Minibinder design against an HPt domain-containing protein

The target was an HPt domain-containing protein from an Alphaproteobacteria bacterium.

Target sequence: MSNGNFTVKQQKMLRKAQRIIDEASLSYGDVLNQHILTLKTSLDKNDIQDAIRICHLINSQAGTFGWHLAGELSGWFKRVLIKQQQESGLNSTVSRLFMDSLNHMVKQDLRAESNAAVTLLRDLETALKSVSGSPDSSPLKR

Starting binder sequence: PSRKEELEIEQDKRFRQLKNLLKEYKKLKKEAKNDKKKAEILQETINSISVTYKIIMKIEKKLQ

The predicted pose of the binder on its target:
Amino acid sequence: MSNGNFTVKQQKMLRKAQRIIDEASLSYGDVLNQHILTLKTSLDKNDIQDAIRICHLINSQAGTFGWHLAGELSGWFKRVLIKQQQESGLNSTVSRLFMDSLNHMVKQDLRAESNAAVTLLRDLETALKSVSGSPDSSPLKR
Amino acid sequence: PSRKEELEIEQDKRFRQLKNLLKEYKKLKKEAKNDKKKAEILQETINSISVTYKIIMKIEKKLQ
Repeated sequence: MSNGNFTVKQQKMLRKAQRIIDEASLSYGDVLNQHILTLKTSLDKNDIQDAIRICHLINSQAGTFGWHLAGELSGWFKRVLIKQQQESGLNSTVSRLFMDSLNHMVKQDLRAESNAAVTLLRDLETALKSVSGSPDSSPLKR
Repeated sequence: PSRKEELEIEQDKRFRQLKNLLKEYKKLKKEAKNDKKKAEILQETINSISVTYKIIMKIEKKLQ
């Protein structure tokens, strides 16, 4: 039982955990780039189910490593892909807009909410409206 | 047991989980260099380490 103070062993474990987390957070951009490449491959093959799986993976992991915007973008794309799978099939123009946004986010190191992140999401929203007419499921509050 | 005692018991459990996750991380880090499936499991293990670390720190904040 702990008395609210960490033992020497506990402190050592926490420092090791913190170093692992920090290292993973610094390098998650590379992991994210690899997921985005795999996602592009799945979309090029018209493999909607695999595209959904990768979006879900990013949505569930990215925030843990400081990439909250990536998690939210991927969650949004996941919802769009699920709807496309149920209805008209993959829309390549919509997919390209999401992929451009994901690549821009990583290239510009947009990890969390900022003016640049809000602008990116608004630009994507606007572009999606001009193509499809009603995508109001943006993850950011205006 | 009291609220403080319940929190201390839970925190101890989370340290045992963290110890096991750190052992698994060490093994997977070596294996993942040439194995894409092991690299995915390594990423999942790192996520679990982060979650467990945050739970420990949240409990400690409540104990203070």

Every structure and every statement about binding here came from computational prediction, not from measurement.

The first variant, I49->L in the binder's second helix, was computed to be neutral. Isoleucine had rested against target A17, I20 and I21, whereas leucine reached only I20. Elsewhere, binder L22 met target A17, binder Q43 met target V31, and binder E40 formed a salt bridge with target R53. These gains may have offset the loss. The starting design remained the current lead.

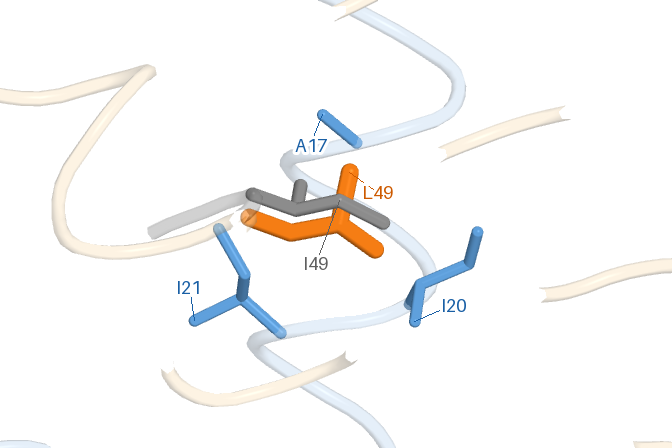
I49->L beside target A17, I20 and I21, with the old side chain in gray, the new one in orange and target residues in blue. Here and below, any dashes link polar atoms that lie close in one sampled model; the text goes by what most predictions agree on, which may be fewer bonds.

I46->W, also in the second helix, was computed to be unfavorable. Isoleucine had lain against target I20, A24 and F65. Tryptophan kept A24 and F65 and reached V31, but left I20. The large ring probably fitted this mostly nonpolar patch less well, and new hydrogen bonds from binder E60 to the backbone of target G4 and N5 did not make up the difference.

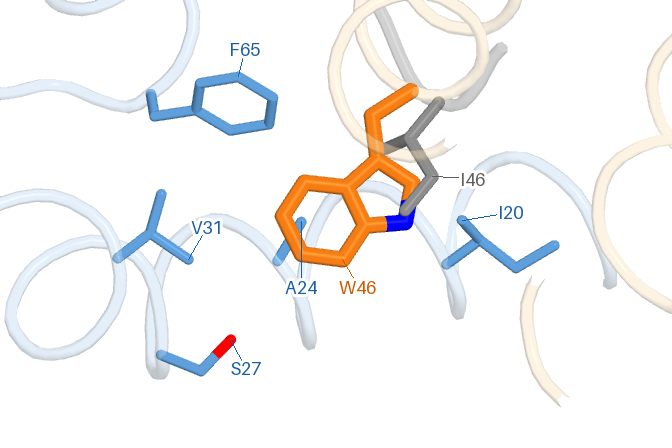
I46->W with target I20, A24, S27, V31 and F65.

Reversing a second-helix charge with K54->E made no appreciable computed difference. Lysine had only grazed target T64, and glutamate made no lasting contact with the target. The position seemed too peripheral for its charge to matter, and K54 was kept.

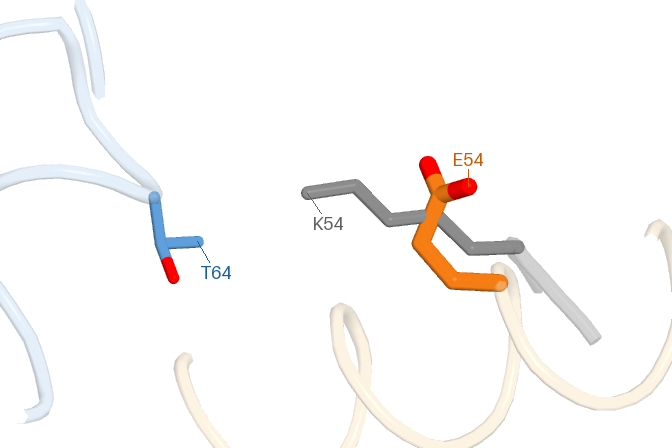
K54->E near target T64.

In the binder's first helix, F15->H came out as unfavorable in the prediction. Phenylalanine had nestled among target F6, Q10, M13 and L14. Histidine retained all of these but M13, and binder L18 lost its hold on M13 too. A smaller, more polar ring was probably a poorer match for this largely hydrophobic surface.

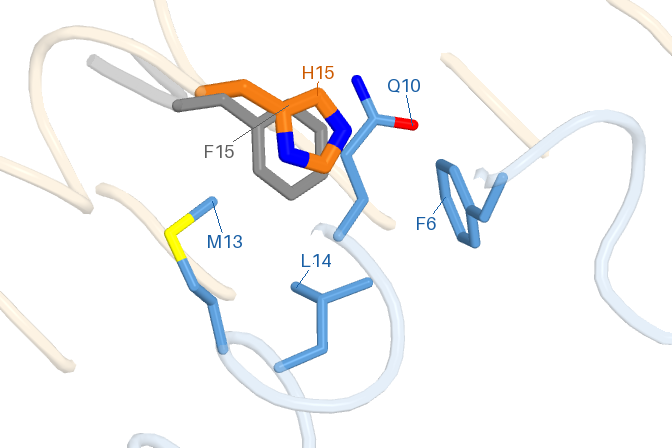
F15->H among target F6, Q10, M13 and L14.

F15->M was computed to be strongly unfavorable. The variant could not be placed reliably on the target, so there were no new contacts to compare with those of phenylalanine. Since methionine is also nonpolar, the result suggested that hydrophobicity alone was not enough, and that the site around target F6 and L14 suited a flat, rigid ring.

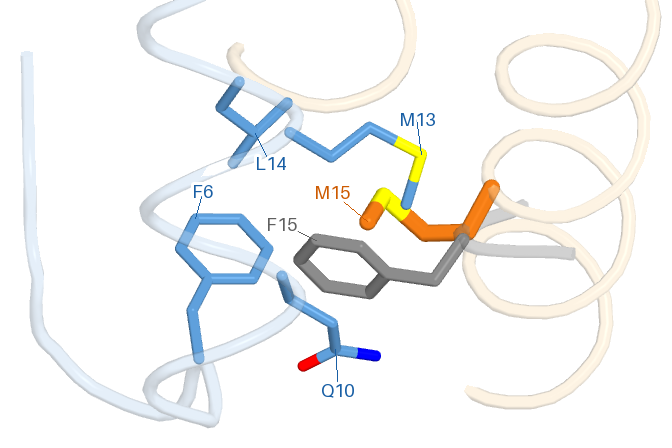
F15->M with target F6, Q10, M13 and L14.

Further along the first helix, L22->F was also computed to be highly unfavorable. Leucine had sat against target M13 and K16, but with phenylalanine the prediction gave no dependable binding arrangement. The ring may have been too bulky for the space between the helices, although no contacts were available to confirm that.

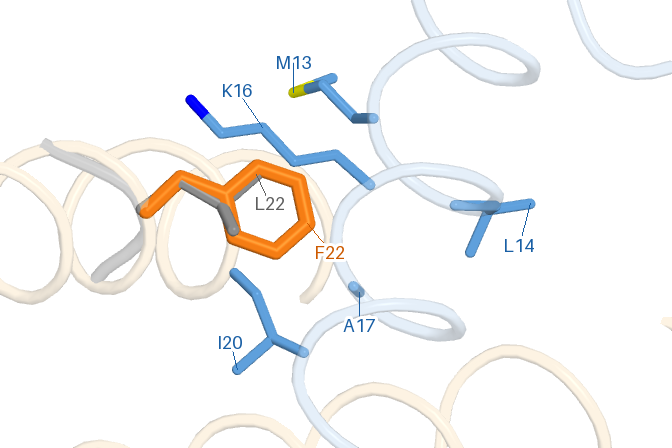
The L22->F variant laid onto the earlier design's pose, with target M13, L14, K16, A17 and I20.

S50->A, in the second helix, was computed to be favorable. Serine and alanine both touched target I21, while binder I46 lost contact with target A24 and binder I49 with target I21, so the contacts did not explain the gain. Plausibly, a methyl group suited the nonpolar I21 better than a hydroxyl, which is costly to bury without a partner. Alanine also tends to stabilize helices. This variant became the current lead.

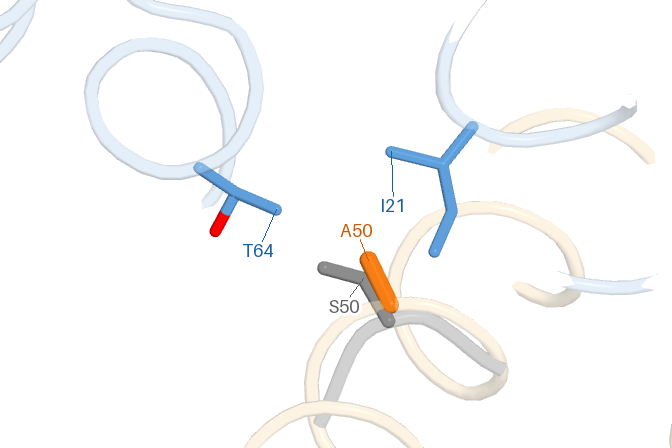
S50->A with target I21 and T64.

Shortening a side chain near the end of the second helix, E60->A, left the computed result about where it was. Alanine touched target F6 just as glutamate had, which suggested that the contact needed neither the acidic group nor the full length of the side chain. The swap was not carried forward.

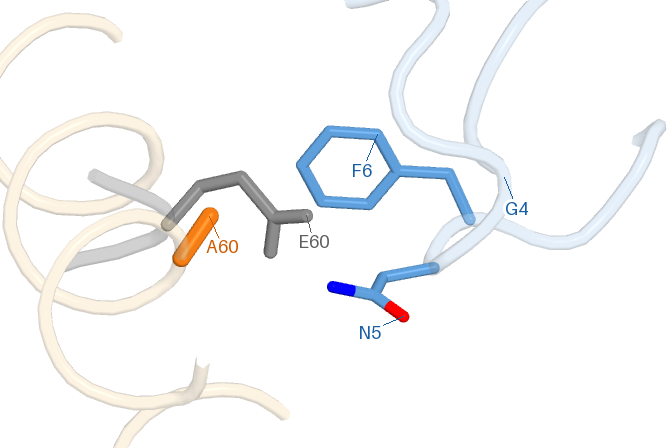
E60->A beside target G4, N5 and F6.

The prediction for N47->L was likewise neutral. Asparagine, in the second helix, had hydrogen-bonded to target T64 and leaned on F65. Leucine could not form that bond but lay against target Q61, T64 and F65. Added nonpolar contact apparently compensated for the polar interaction, and the current lead kept N47.

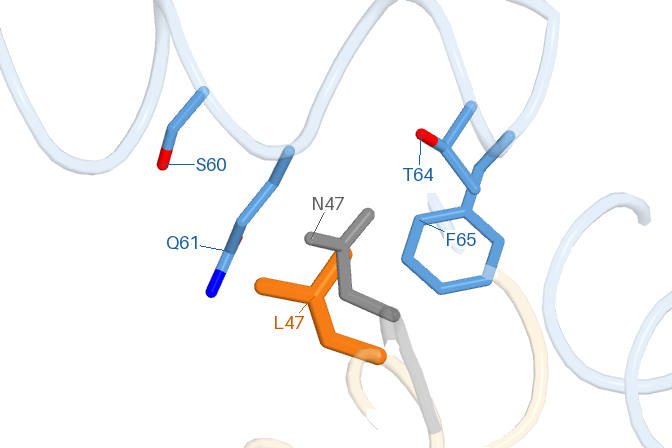
N47->L with target S60, Q61, T64 and F65.

One helical turn earlier, E44->S was computed to be favorable. Glutamate had made only glancing contact with target L57 and Q61, and serine merely brushed Q61, so no new contact accounted for the improvement. Removing a long, charged side chain from the edge of the interface may have let its neighbors settle better. The current lead now carried E44->S/S50->A.

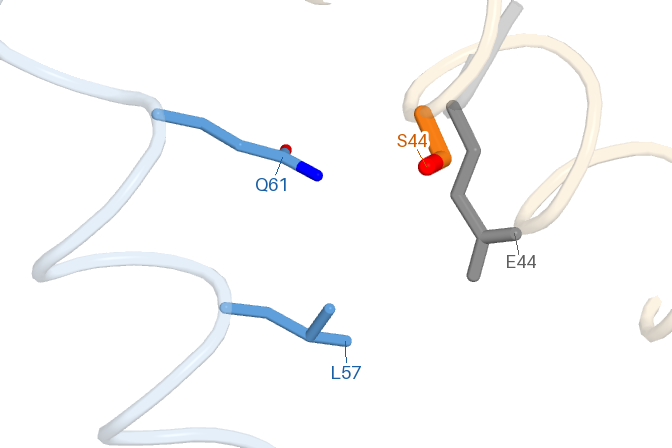
E44->S near target L57 and Q61.

Next door, Q43->K was computed to be very unfavorable. Glutamine had rested on target Y28 and V31, whereas lysine found no stable contact. Binder E40 also lost its salt bridge with target R53, and binder N47 lost both its contact with target Q61 and its hydrogen bond to T64. A new salt bridge between binder K29 and target E23 did not compensate. A positive charge beside this nonpolar patch probably unsettled the surrounding interface.

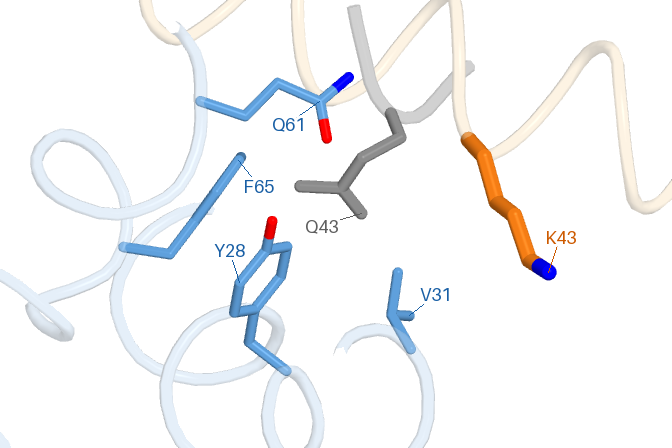
Q43->K with target Y28, V31, Q61 and F65.

K19->W, in the first helix, had little computed effect. Lysine had touched target M13 while sitting close to the like charge of target K9. Tryptophan removed that pairing and kept the M13 contact. The repulsion was presumably weak, and the large ring found no further partner, so K19 stayed.

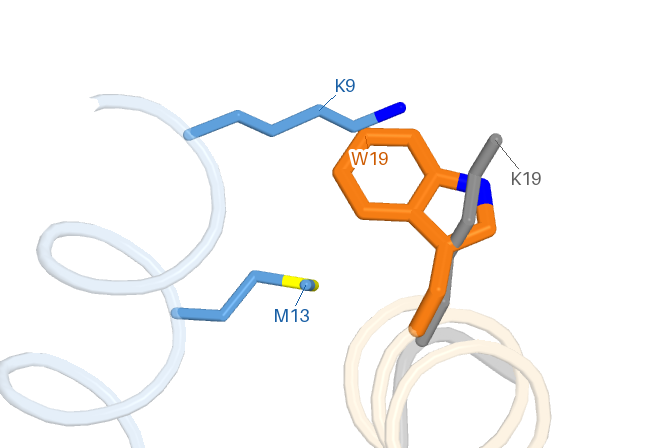
K19->W beside target K9 and M13.

The second-helix swap E40->W was computed to be unfavorable. Glutamate's salt bridge with target R53 gave way to a contact between tryptophan and target H35. Binder Q43 lost touch with target Y28 and binder N47 lost its hydrogen bond to target T64, although binder K29 paired with target E23. The acidic side chain seemed to help hold this end of the helix in place, a job the bulky ring did less well.

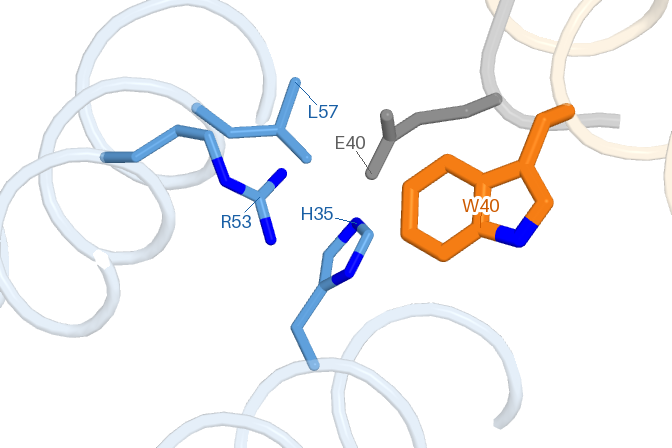
E40->W with target H35, R53 and L57.

For N47->D, the computed outcome was strongly unfavorable. Asparagine had contacted target Q61 and F65 and hydrogen-bonded to T64, but aspartate kept only Q61. Binder K19 also moved away from target K9, with no evident benefit. Because leucine had been tolerated here, losing the hydrogen bond was unlikely to be the whole cause. More probably, a negative charge was costly in the sheltered space beside F65.

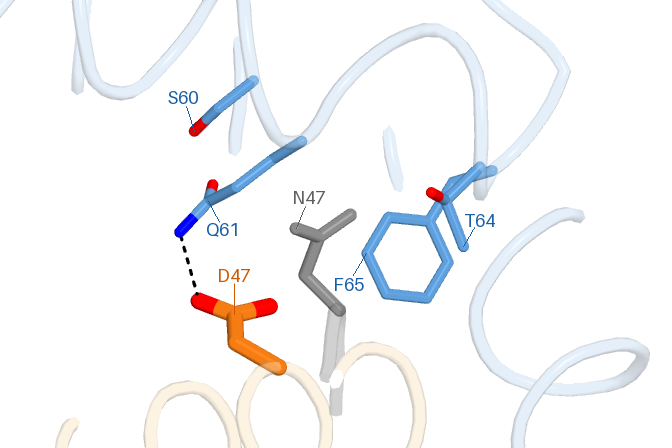
N47->D with target S60, Q61, T64 and F65.

Y53->L, in the second helix, was computed to be about even with the current lead. Tyrosine had covered target L14, Q18 and I21 and hydrogen-bonded to Q18. Leucine kept L14 and I21 but lost Q18 entirely, while binder I46 regained target A24. Nonpolar coverage of L14 and I21 appeared to be the position's main contribution. Tyrosine was retained.

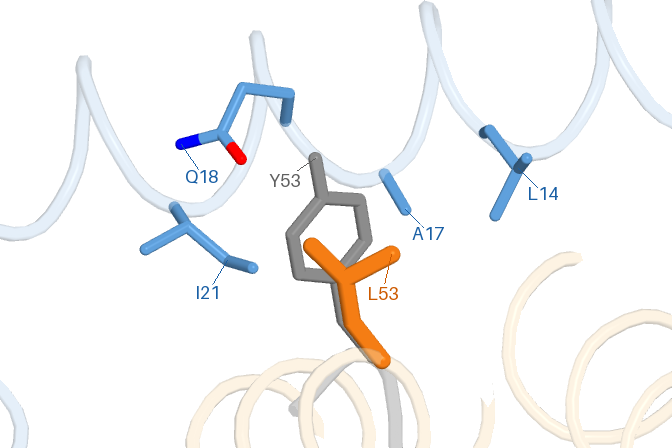
Y53->L with target L14, A17, Q18 and I21.

The charge reversal E60->K produced no meaningful computed change and was not adopted. Lysine lay against target F6, as glutamate and alanine had. With acidic, small and basic side chains all faring alike, this binder position seemed to need nothing more specific than being close to the ring.

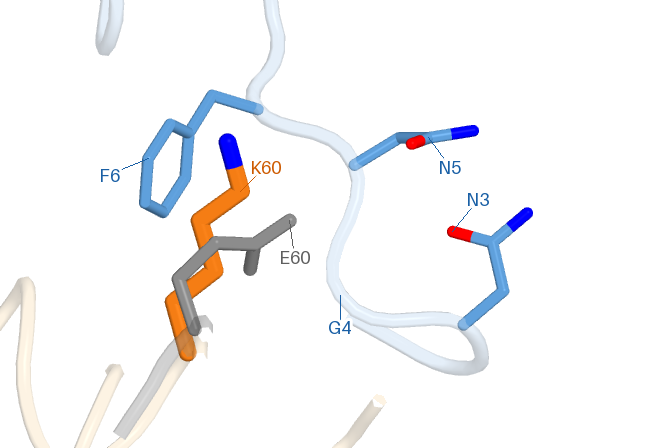
E60->K beside target N3, G4, N5 and F6.

Near the binder's N-terminus, K4->R was computed to be neutral. Lysine had no persistent contact with the target, and arginine only skimmed target M1. Exchanging basic residues so far out on the first helix understandably did little, and the current lead was unchanged.

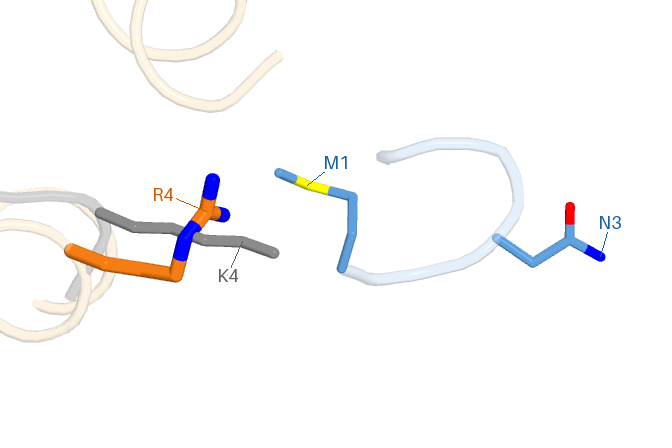
K4->R near target M1 and N3.

A50->S, which restored the original serine while keeping S44, was computed to be markedly unfavorable. Both side chains touched target I21, and binder I46 regained target A24, so again the contacts did not explain the result. The direction agreed with the earlier swap at this position, supporting the inference that a hydroxyl was unwelcome against I21. Alanine stayed.

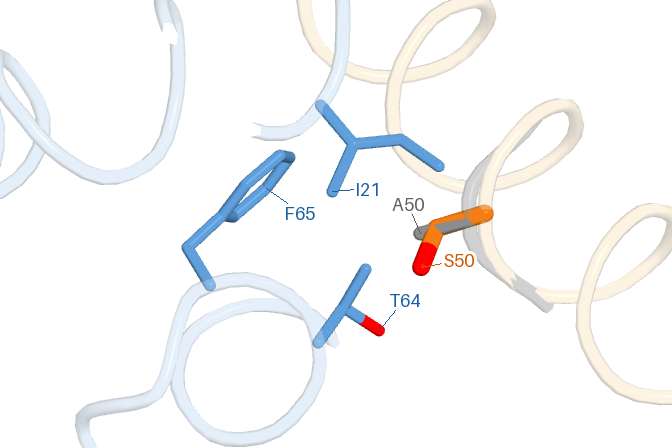
A50->S with target I21, T64 and F65.

Q11->L, in the binder's first helix, was computed to be neither favorable nor unfavorable. Glutamine had been only in light contact with target F6, and leucine settled against it more fully. That ring was already in contact with binder F15, I56, M57 and E60, so further coverage may have had little to add. The swap was not kept.

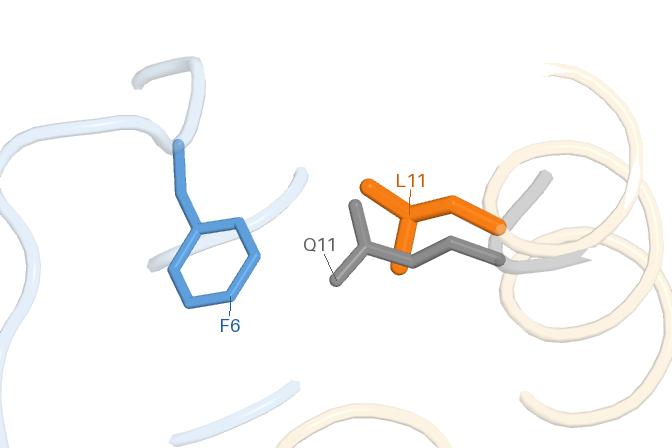
Q11->L beside target F6.

The best design overall carried E44->S/S50->A. It was computed to be far more favorable than the starting design, and its interface was predicted with confidence.

Final binder sequence: PSRKEELEIEQDKRFRQLKNLLKEYKKLKKEAKNDKKKAEILQSTINSIAVTYKIIMKIEKKLQ

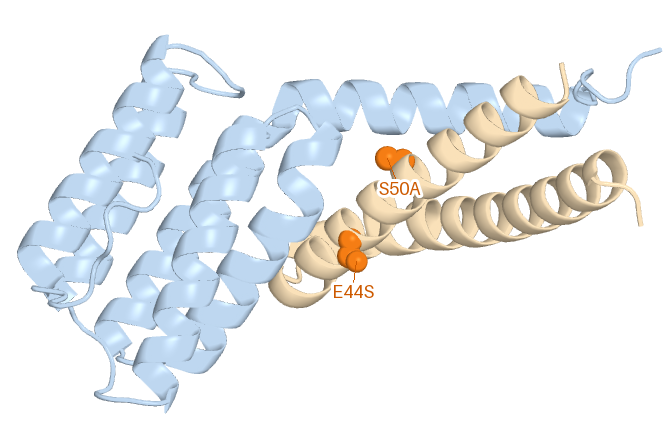
The whole final complex, with the target in pale blue, the binder in pale orange and the side chains that differ from the start as orange spheres.

Taken together, the predictions favored a binder that covered the target's nonpolar stretch of F6, M13, L14, A17, I20 and I21, along with F65, using closely fitted side chains. On the binder, they favored phenylalanine over histidine or methionine at position 15, leucine over phenylalanine at 22, isoleucine over tryptophan at 46, and alanine over serine at 50. Leucine could stand in for binder I49 or Y53. Binder L18, Y25, I56 and M57 also lined this surface but were never varied.

Toward target Y28, R53 and T64, the predictions favored glutamate at binder position 40 to pair with R53, glutamine at 43, serine rather than glutamate at 44, and an uncharged asparagine or leucine at 47. Binder positions 4, 11, 19, 54 and 60 tolerated the swaps tried but gained nothing from them. The changes predicted to be worth avoiding were the loss of phenylalanine at 15, large rings at 22, 40 or 46, lysine at 43, aspartate at 47, and a hydroxyl at 50 facing target I21.